Nanobody design against a Paenibacillus BMC domain-containing protein

The target is a BMC domain-containing protein from Paenibacillus: MNRALATVKVRGLADVIRVFDLIVKNTYVELVKVLHETMGGSLVIIFRGSLGQVREAEALVMEMCILRNIDYELNVIPNFDFDIVALDNKGIEMN

The starting nanobody, numbered sequentially along its chain: QVQLVETGGGLVQAGGSLRLSCAASGSTFSINNMGWFRQAPGKEREFVATIKIDSDLSYYADSVKGRFTISRDNGKNMVYLQMHSLKPEDTAIYYCAASRGWTSIRPESYDYWGQGTQVTVSS

Here is the predicted structure of the unmutated complex.
């Protein structure tokens, strides 16, 4: 069941592009959106899939980020209720 | 606030093993990552290992990979560093650290620190 959601926060545009490219090329998760965090200047990538797919993406993100000394924050919601929150083309704006 | 207390340090011969423990108390549900750093005399504090709390995904410095294992116990707010095949160059004060947000190898990105425990590896 593909109800897992993940967010990855990074500080800078170049780093978010590296993380985005990694996820797109190397994982089976669906990229939902990239948002600009209004309070910290960080950028957030939102993606979804099965919990296994999301955990696999998490492992790749950790490996690449630590190798390149990129600080990141990743959070997983294992069973996100997509029926209550419209994440498709509208996205979630983070404040 | 989070308080971290390390135990398990001591004197051990080269090739030996030692297990460090870090007990966390306070607002521990806010912690995203916990890790171990070490500092030898005259050197900068260096990254050893980190573990992400929700997934147990871990990462190790190249110098300890294959010899050290970071783990945790969900029910006890405990993080461990199991050290095998110890070398004299592993001699250092070992610090437990916790981050509320960032996963990082940089000490600057960790919010809470323990007081440290001495590990001495003799030839």
């Amino acid at each position: 069941m593909n109800r897992a959601l993940a967010t990855v926060k990074v500080r800078g545009l170049a780093d978010v592009i590296r993380v985005f490219d990694l996820i797109v090329k190397n994982t089976y998760v669906e990229l939902v959106k990239v948002l600009h965090e209004t309070m910290g200047g960080s950028l957030v990538i939102i993606f979804r899939g099965s919990l296994g797919q999301v955990r696999e993406a998490e492992a790749l993100v950790m490996e690449m980020c630590i190798l390149r000394n990129i600080d990141y924050e990743l959070n997983v919601i294992p069973n996100f209720d997509f029926d209550i929150v419209a994440l498709d083309n509208k996205g979630i704006e983070m404040n | 606030q989070v308080q971290l207390v390390e135990t398990g340090g001591g004197l051990v011969q080269a090739g030996g093993s030692l297990r460090l423990s870090c007990a966390a108390s306070g607002s521990t549900f806010s912690i995203n990552n916990m890790g171990w750093f070490r500092q030898a005399p005259g050197k900068e504090r260096e990254f050893v290992a980190t573990i992400k709390i929700d997934s147990d995904l871990s990462y190790y410095a190249d110098s300890v990979k294959g010899r050290f294992t970071i783990s945790r116990d969900n029910g006890k707010n405990m993080v461990y560093l199991q050290m095998h095949s110890l070398k004299p160059e592993d001699t250092a004060i070992y610090y437990c650290a916790a981050s509320r947000g960032w996963t990082s190898i940089r000490p600057e990105s960790y919010d809470y620190w323990g007081q440290g425990t001495q590990v001495t590896v003799s030839s």

All structures here are modeled rather than measured, so every effect on binding is a prediction.

The first candidate makes N32->K in the binder's CDR1, and predicted affinity rises. Asparagine only grazes target E73, L74 and N75, and lysine only grazes N75, while binder K52 stops packing on target E58. These contacts do not explain the gain, though a positive charge near E73 may help. K32 is carried forward.

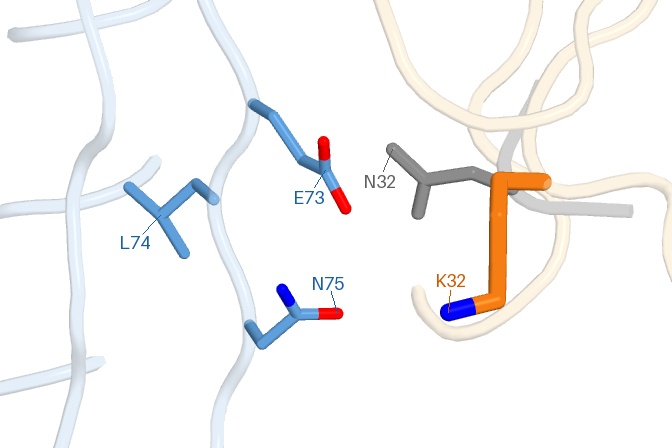
N32->K beside target E73, L74 and N75, with the old side chain gray, the new one orange and target residues blue. Only one of the repeated predictions is pictured each time, with dashes for its possible hydrogen bonds; the text follows the consensus of the predictions, so the two can differ.

With T50->V + K52->L + Y59->S in CDR2, the candidate scores above the running best. K52 gives up a salt bridge to target E58 and its contacts with L74, including a backbone hydrogen bond; leucine packs on M62 instead. V50 brushes I66 as well as M62, and S59 touches both where tyrosine packed only on I66. Binder D54 regains a salt bridge to target R55, while binder L57 leaves M62. Better packing on this hydrophobic helix face plausibly helps, though no single mutation can be credited. All three are kept.

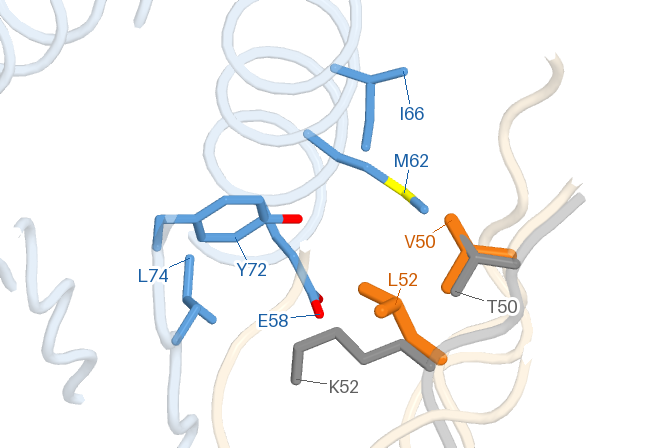
K52->L and T50->V with target E58, M62, I66, Y72 and L74.

S55->R + S59->L + R106->K + S109->A is computed to be strongly unfavorable. The new arginine pairs with target E58 but sits near the target's own R55, whose salt bridge to binder D54 disappears. L59 adds contact with target E63. In CDR3, K106 keeps the salt bridge to target D71 but loses the hydrogen bond to N69, and A109 cannot hydrogen bond to D71. Charge repulsion is one possible cause among several.

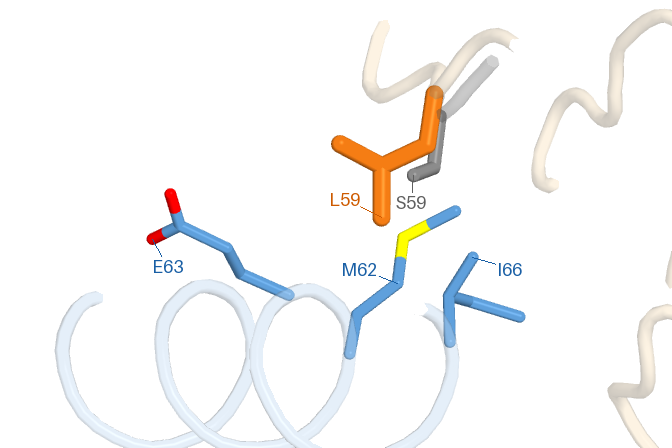
S59->L with target M62, E63 and I66.

Predicted binding is sharply reduced by K32->Y + S55->N + L57->G + R106->K. No reliable pose emerges, so only the old contacts can guide us. In the running best, K32 forms a salt bridge with target E73 and a hydrogen bond with N75, and L57 packs on E58 and A59. Tyrosine lacks the charge and glycine the side chain, which may outweigh the two more conservative mutations.

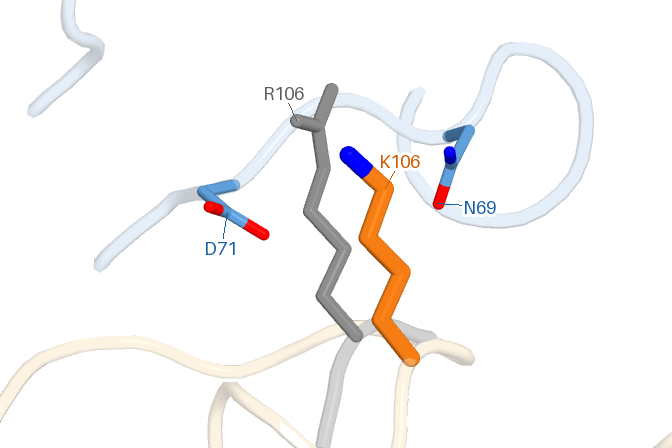
R106->K with target N69 and D71.

The next candidate, K32->N + V50->T + D54->G + T103->P, is far inferior by the score, and its placement is uncertain. It removes the charges that pair with target E73 and R55. Binder T103 also makes a backbone-to-backbone hydrogen bond with target Y72, which proline, lacking an amide hydrogen and restricting the loop, could disrupt.

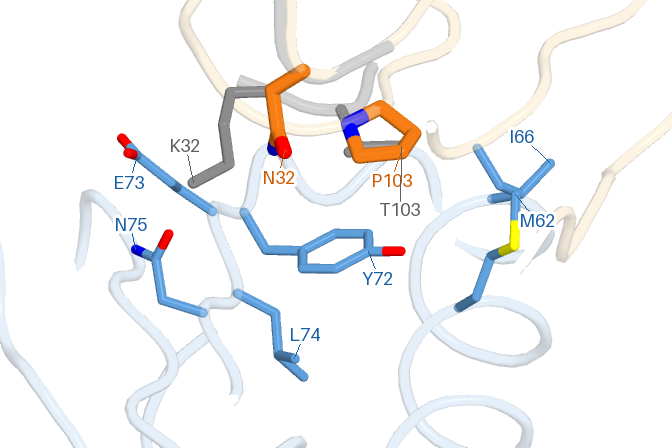
T103->P and K32->N laid onto the earlier design's pose, with target M62, I66, Y72, E73, L74 and N75.

For L57->F + W102->V + T103->L, predicted affinity falls steeply, and the complex cannot be modeled with confidence. Binder W102 spreads across target K9, R11, D71, Y72 and E73. Valine could cover little of that surface, making it a natural suspect, although the neighboring T103 changes too.

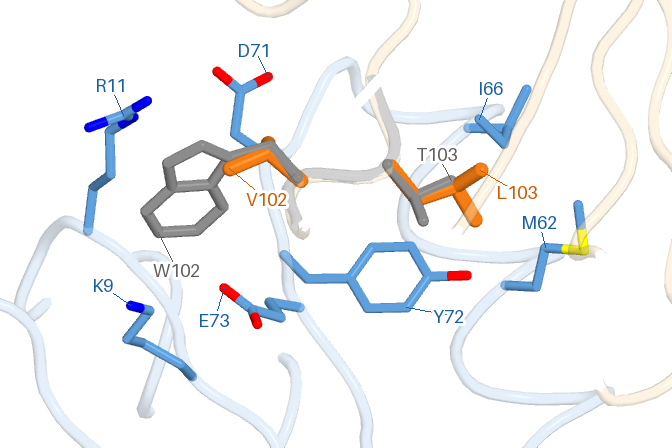
W102->V and T103->L laid onto the earlier design's pose, with target K9, R11, D71, Y72 and E73.

L57->F alone leaves predicted binding essentially unchanged. The ring keeps leucine's packing on target E58 and A59 and extends to R55. There is evidently room for it, so it is unlikely to explain the previous loss by itself. The running best retains leucine.

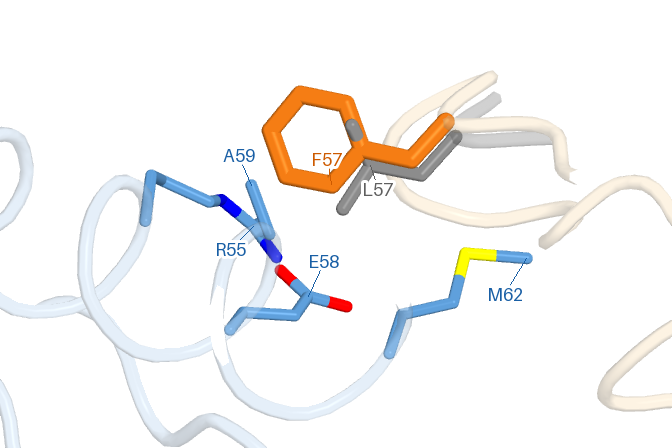
L57->F with target R55, E58, A59 and M62.

S58->A in CDR2 scores level with the running best. Both side chains sit at the fringe of target M62, so the hydroxyl seems dispensable. The mutation is not adopted here.

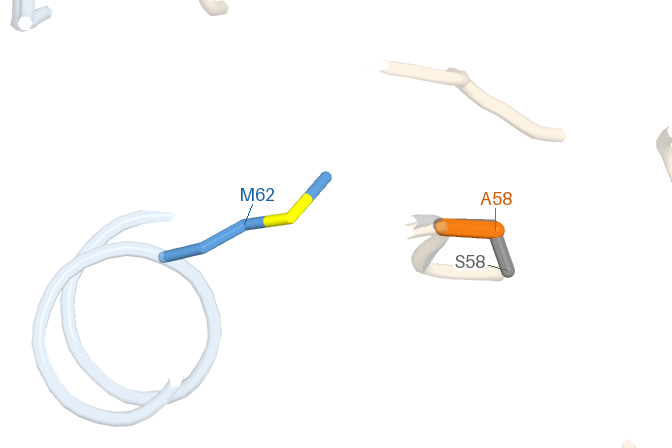
S58->A beside target M62.

S58->L + G101->N + T103->F + S104->H scores far below the running best, with no dependable pose. Binder S58 and G101 make only glancing contact, but T103 lies against target Y72 and S104 hydrogen bonds to D71. Rings at both positions may crowd this closely fitted part of CDR3.

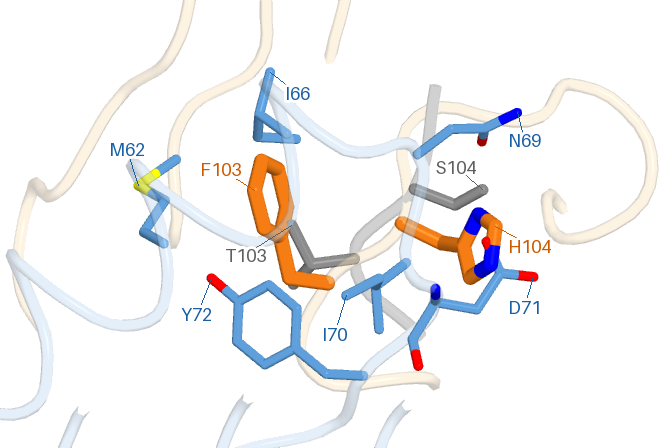
T103->F and S104->H laid onto the earlier design's pose, with target M62, I66, N69, I70, D71 and Y72.

Predicted affinity falls a long way with V50->T + L57->V + S58->Y + I105->N, and the docking is again unresolved. Binder I105 packs on target I66 and N69, with V50 also near I66. Making both more polar probably suits this hydrophobic patch poorly, though the shorter V57 and bulkier Y58 may contribute.

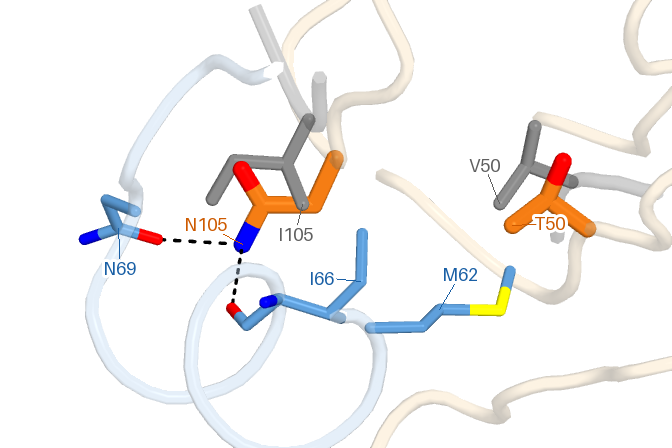
I105->N and V50->T with target M62, I66 and N69.

G101->N + S104->T + I105->L + S109->G, all in CDR3, is computed to be highly unfavorable. Without a trustworthy pose, the cause stays open. Both serines hydrogen bond to target D71 in the running best; glycine cannot replace that side-chain bond, and threonine and leucine alter the shape presented to D71 and I66.

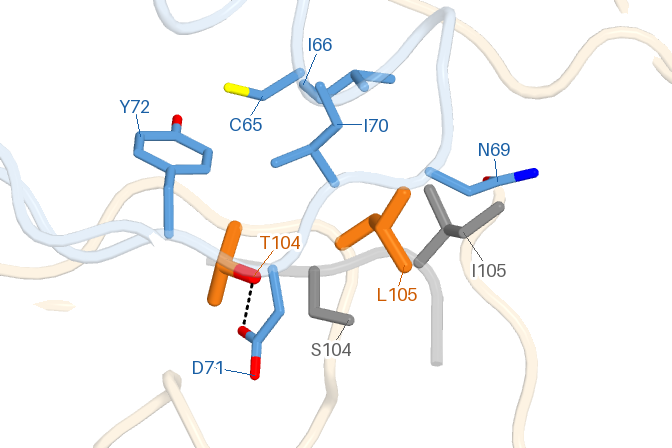
I105->L and S104->T with target C65, I66, N69, I70, D71 and Y72.

With I105->F by itself, predicted binding is greatly reduced. Phenylalanine still touches target N69 but loses I66, and binder S59 loses its packing on M62. Hydrophobicity alone is apparently insufficient here: the site seems to suit isoleucine's compact, branched shape.

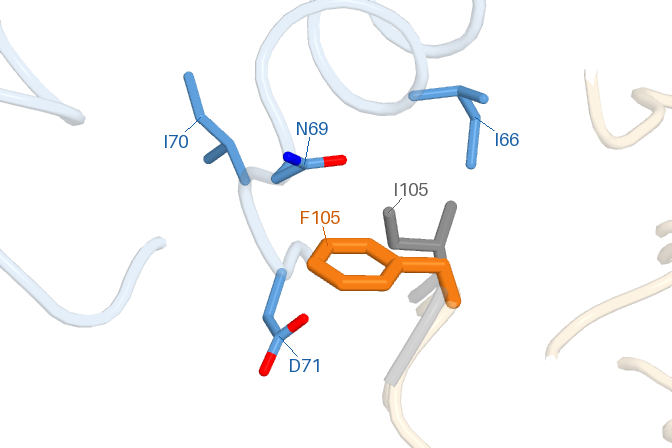
I105->F with target I66, N69, I70 and D71.

S59->Y + G101->S + S109->D proves much inferior by the score and yields no convincing complex. Aspartate replaces a hydrogen bond donor to target D71 with a like charge, which could repel it. Tyrosine returns bulk beside M62 and I66, and losing G101 may restrict the loop.

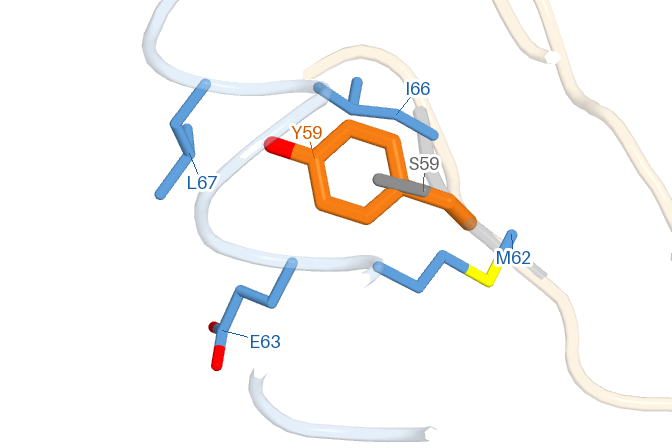
S59->Y with target M62, E63, I66 and L67.

Under W102->V + T103->L + S104->A + R106->Y, predicted affinity falls markedly, and the binder's position is unclear. The tryptophan's broad packing surface goes, as do the hydroxyl and the positive charge that engage target D71. That likely strips CDR3 of much of its hold.

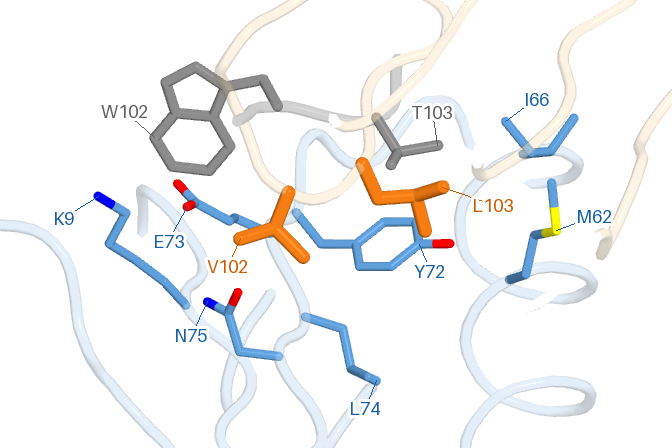
W102->V and T103->L laid onto the earlier design's pose, with target K9, M62, I66, Y72, E73, L74 and N75.

Predicted binding is improved by D56->G + L57->F + S58->A + S109->A. F57 again adds packing on target R55, A58 stays marginal, and A109 gives up the hydrogen bond to D71. Binder position 56 has no stable contact before or after. Since L57->F and S58->A were each neutral alone, the gain may come from the other two mutations or from the combination, perhaps through glycine easing the CDR2 turn; the contacts do not settle it. This becomes the running best.

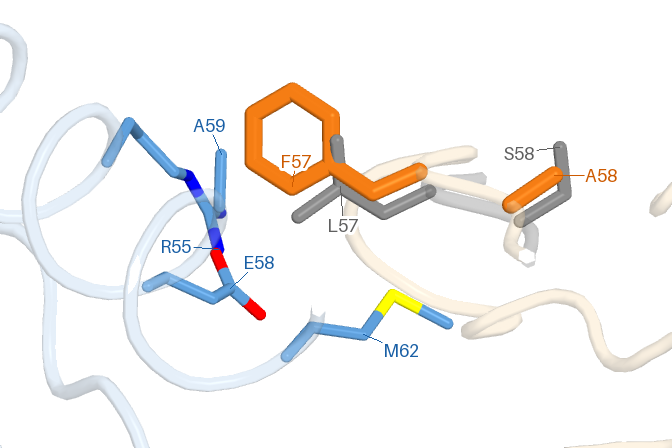
L57->F and S58->A with target R55, E58, A59 and M62.

L52->M is computed to be about neutral. Methionine keeps the packing on target M62 and drops that on E58, suggesting that either aliphatic side chain serves. Leucine stays.

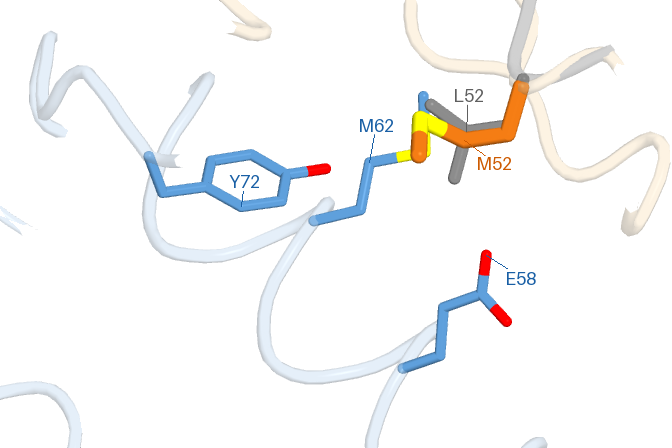
L52->M with target E58, M62 and Y72.

R106->Y scores below the running best. Tyrosine packs on target N69 and removes a positive charge near R11, but it forfeits the salt bridge to D71. That pairing appears to be worth more than the nearby repulsion costs, and arginine is retained.

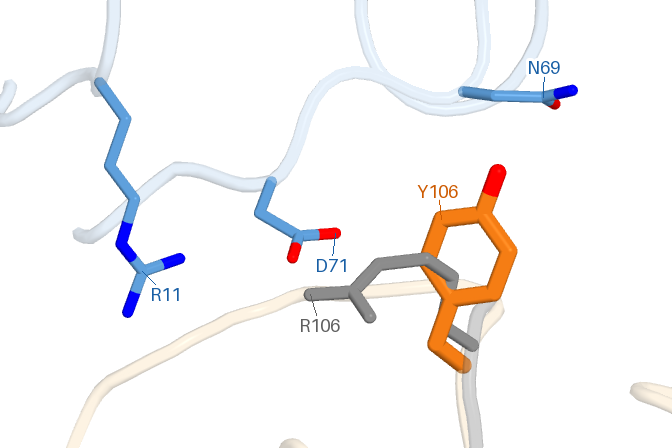
R106->Y with target R11, N69 and D71.

The best design overall carries N32->K + T50->V + K52->L + D56->G + L57->F + S58->A + Y59->S + S109->A. It scores far above the start, and its interface is predicted with confidence: QVQLVETGGGLVQAGGSLRLSCAASGSTFSIKNMGWFRQAPGKEREFVAVILIDSGFASYADSVKGRFTISRDNGKNMVYLQMHSLKPEDTAIYYCAASRGWTSIRPEAYDYWGQGTQVTVSS

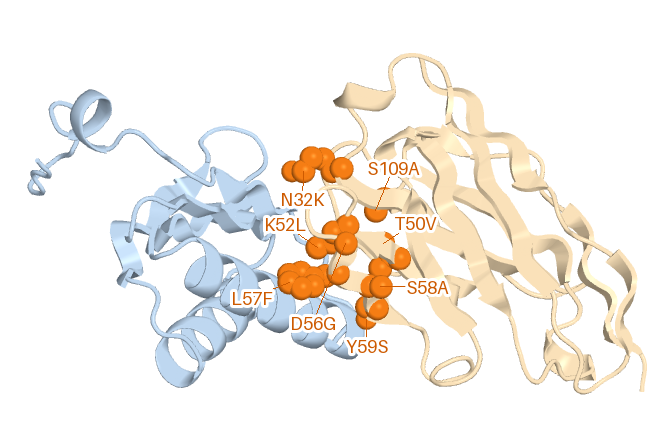
The whole final complex, with the target pale blue, the binder pale orange and side chains that differ from the start as orange spheres.

The predictions favor a binder that covers the target's helix with mostly nonpolar side chains. Binder F47 in the framework, V50 and I105 meet target I66, leucine or methionine at 52 meets M62, and the small S59 touches both. Leucine or phenylalanine at 57 lies over target E58 and A59, while D54 pairs with target R55. In CDR1, lysine is favored at 32, near target E73 and N75.

Along the target's loop and adjoining strands, the models favor the large W102 over K9, R11 and D71 through E73, the T103 backbone bonded to Y72, and S104 and R106 engaging D71. The hydrogen bond from binder S109 appears expendable. The clearest things to avoid are phenylalanine at 105 and tyrosine in place of the charge at 106. Shrinking W102, putting proline or bulk at 103, and placing like charges against target R55 or D71 also look risky, though those were only tried alongside other mutations.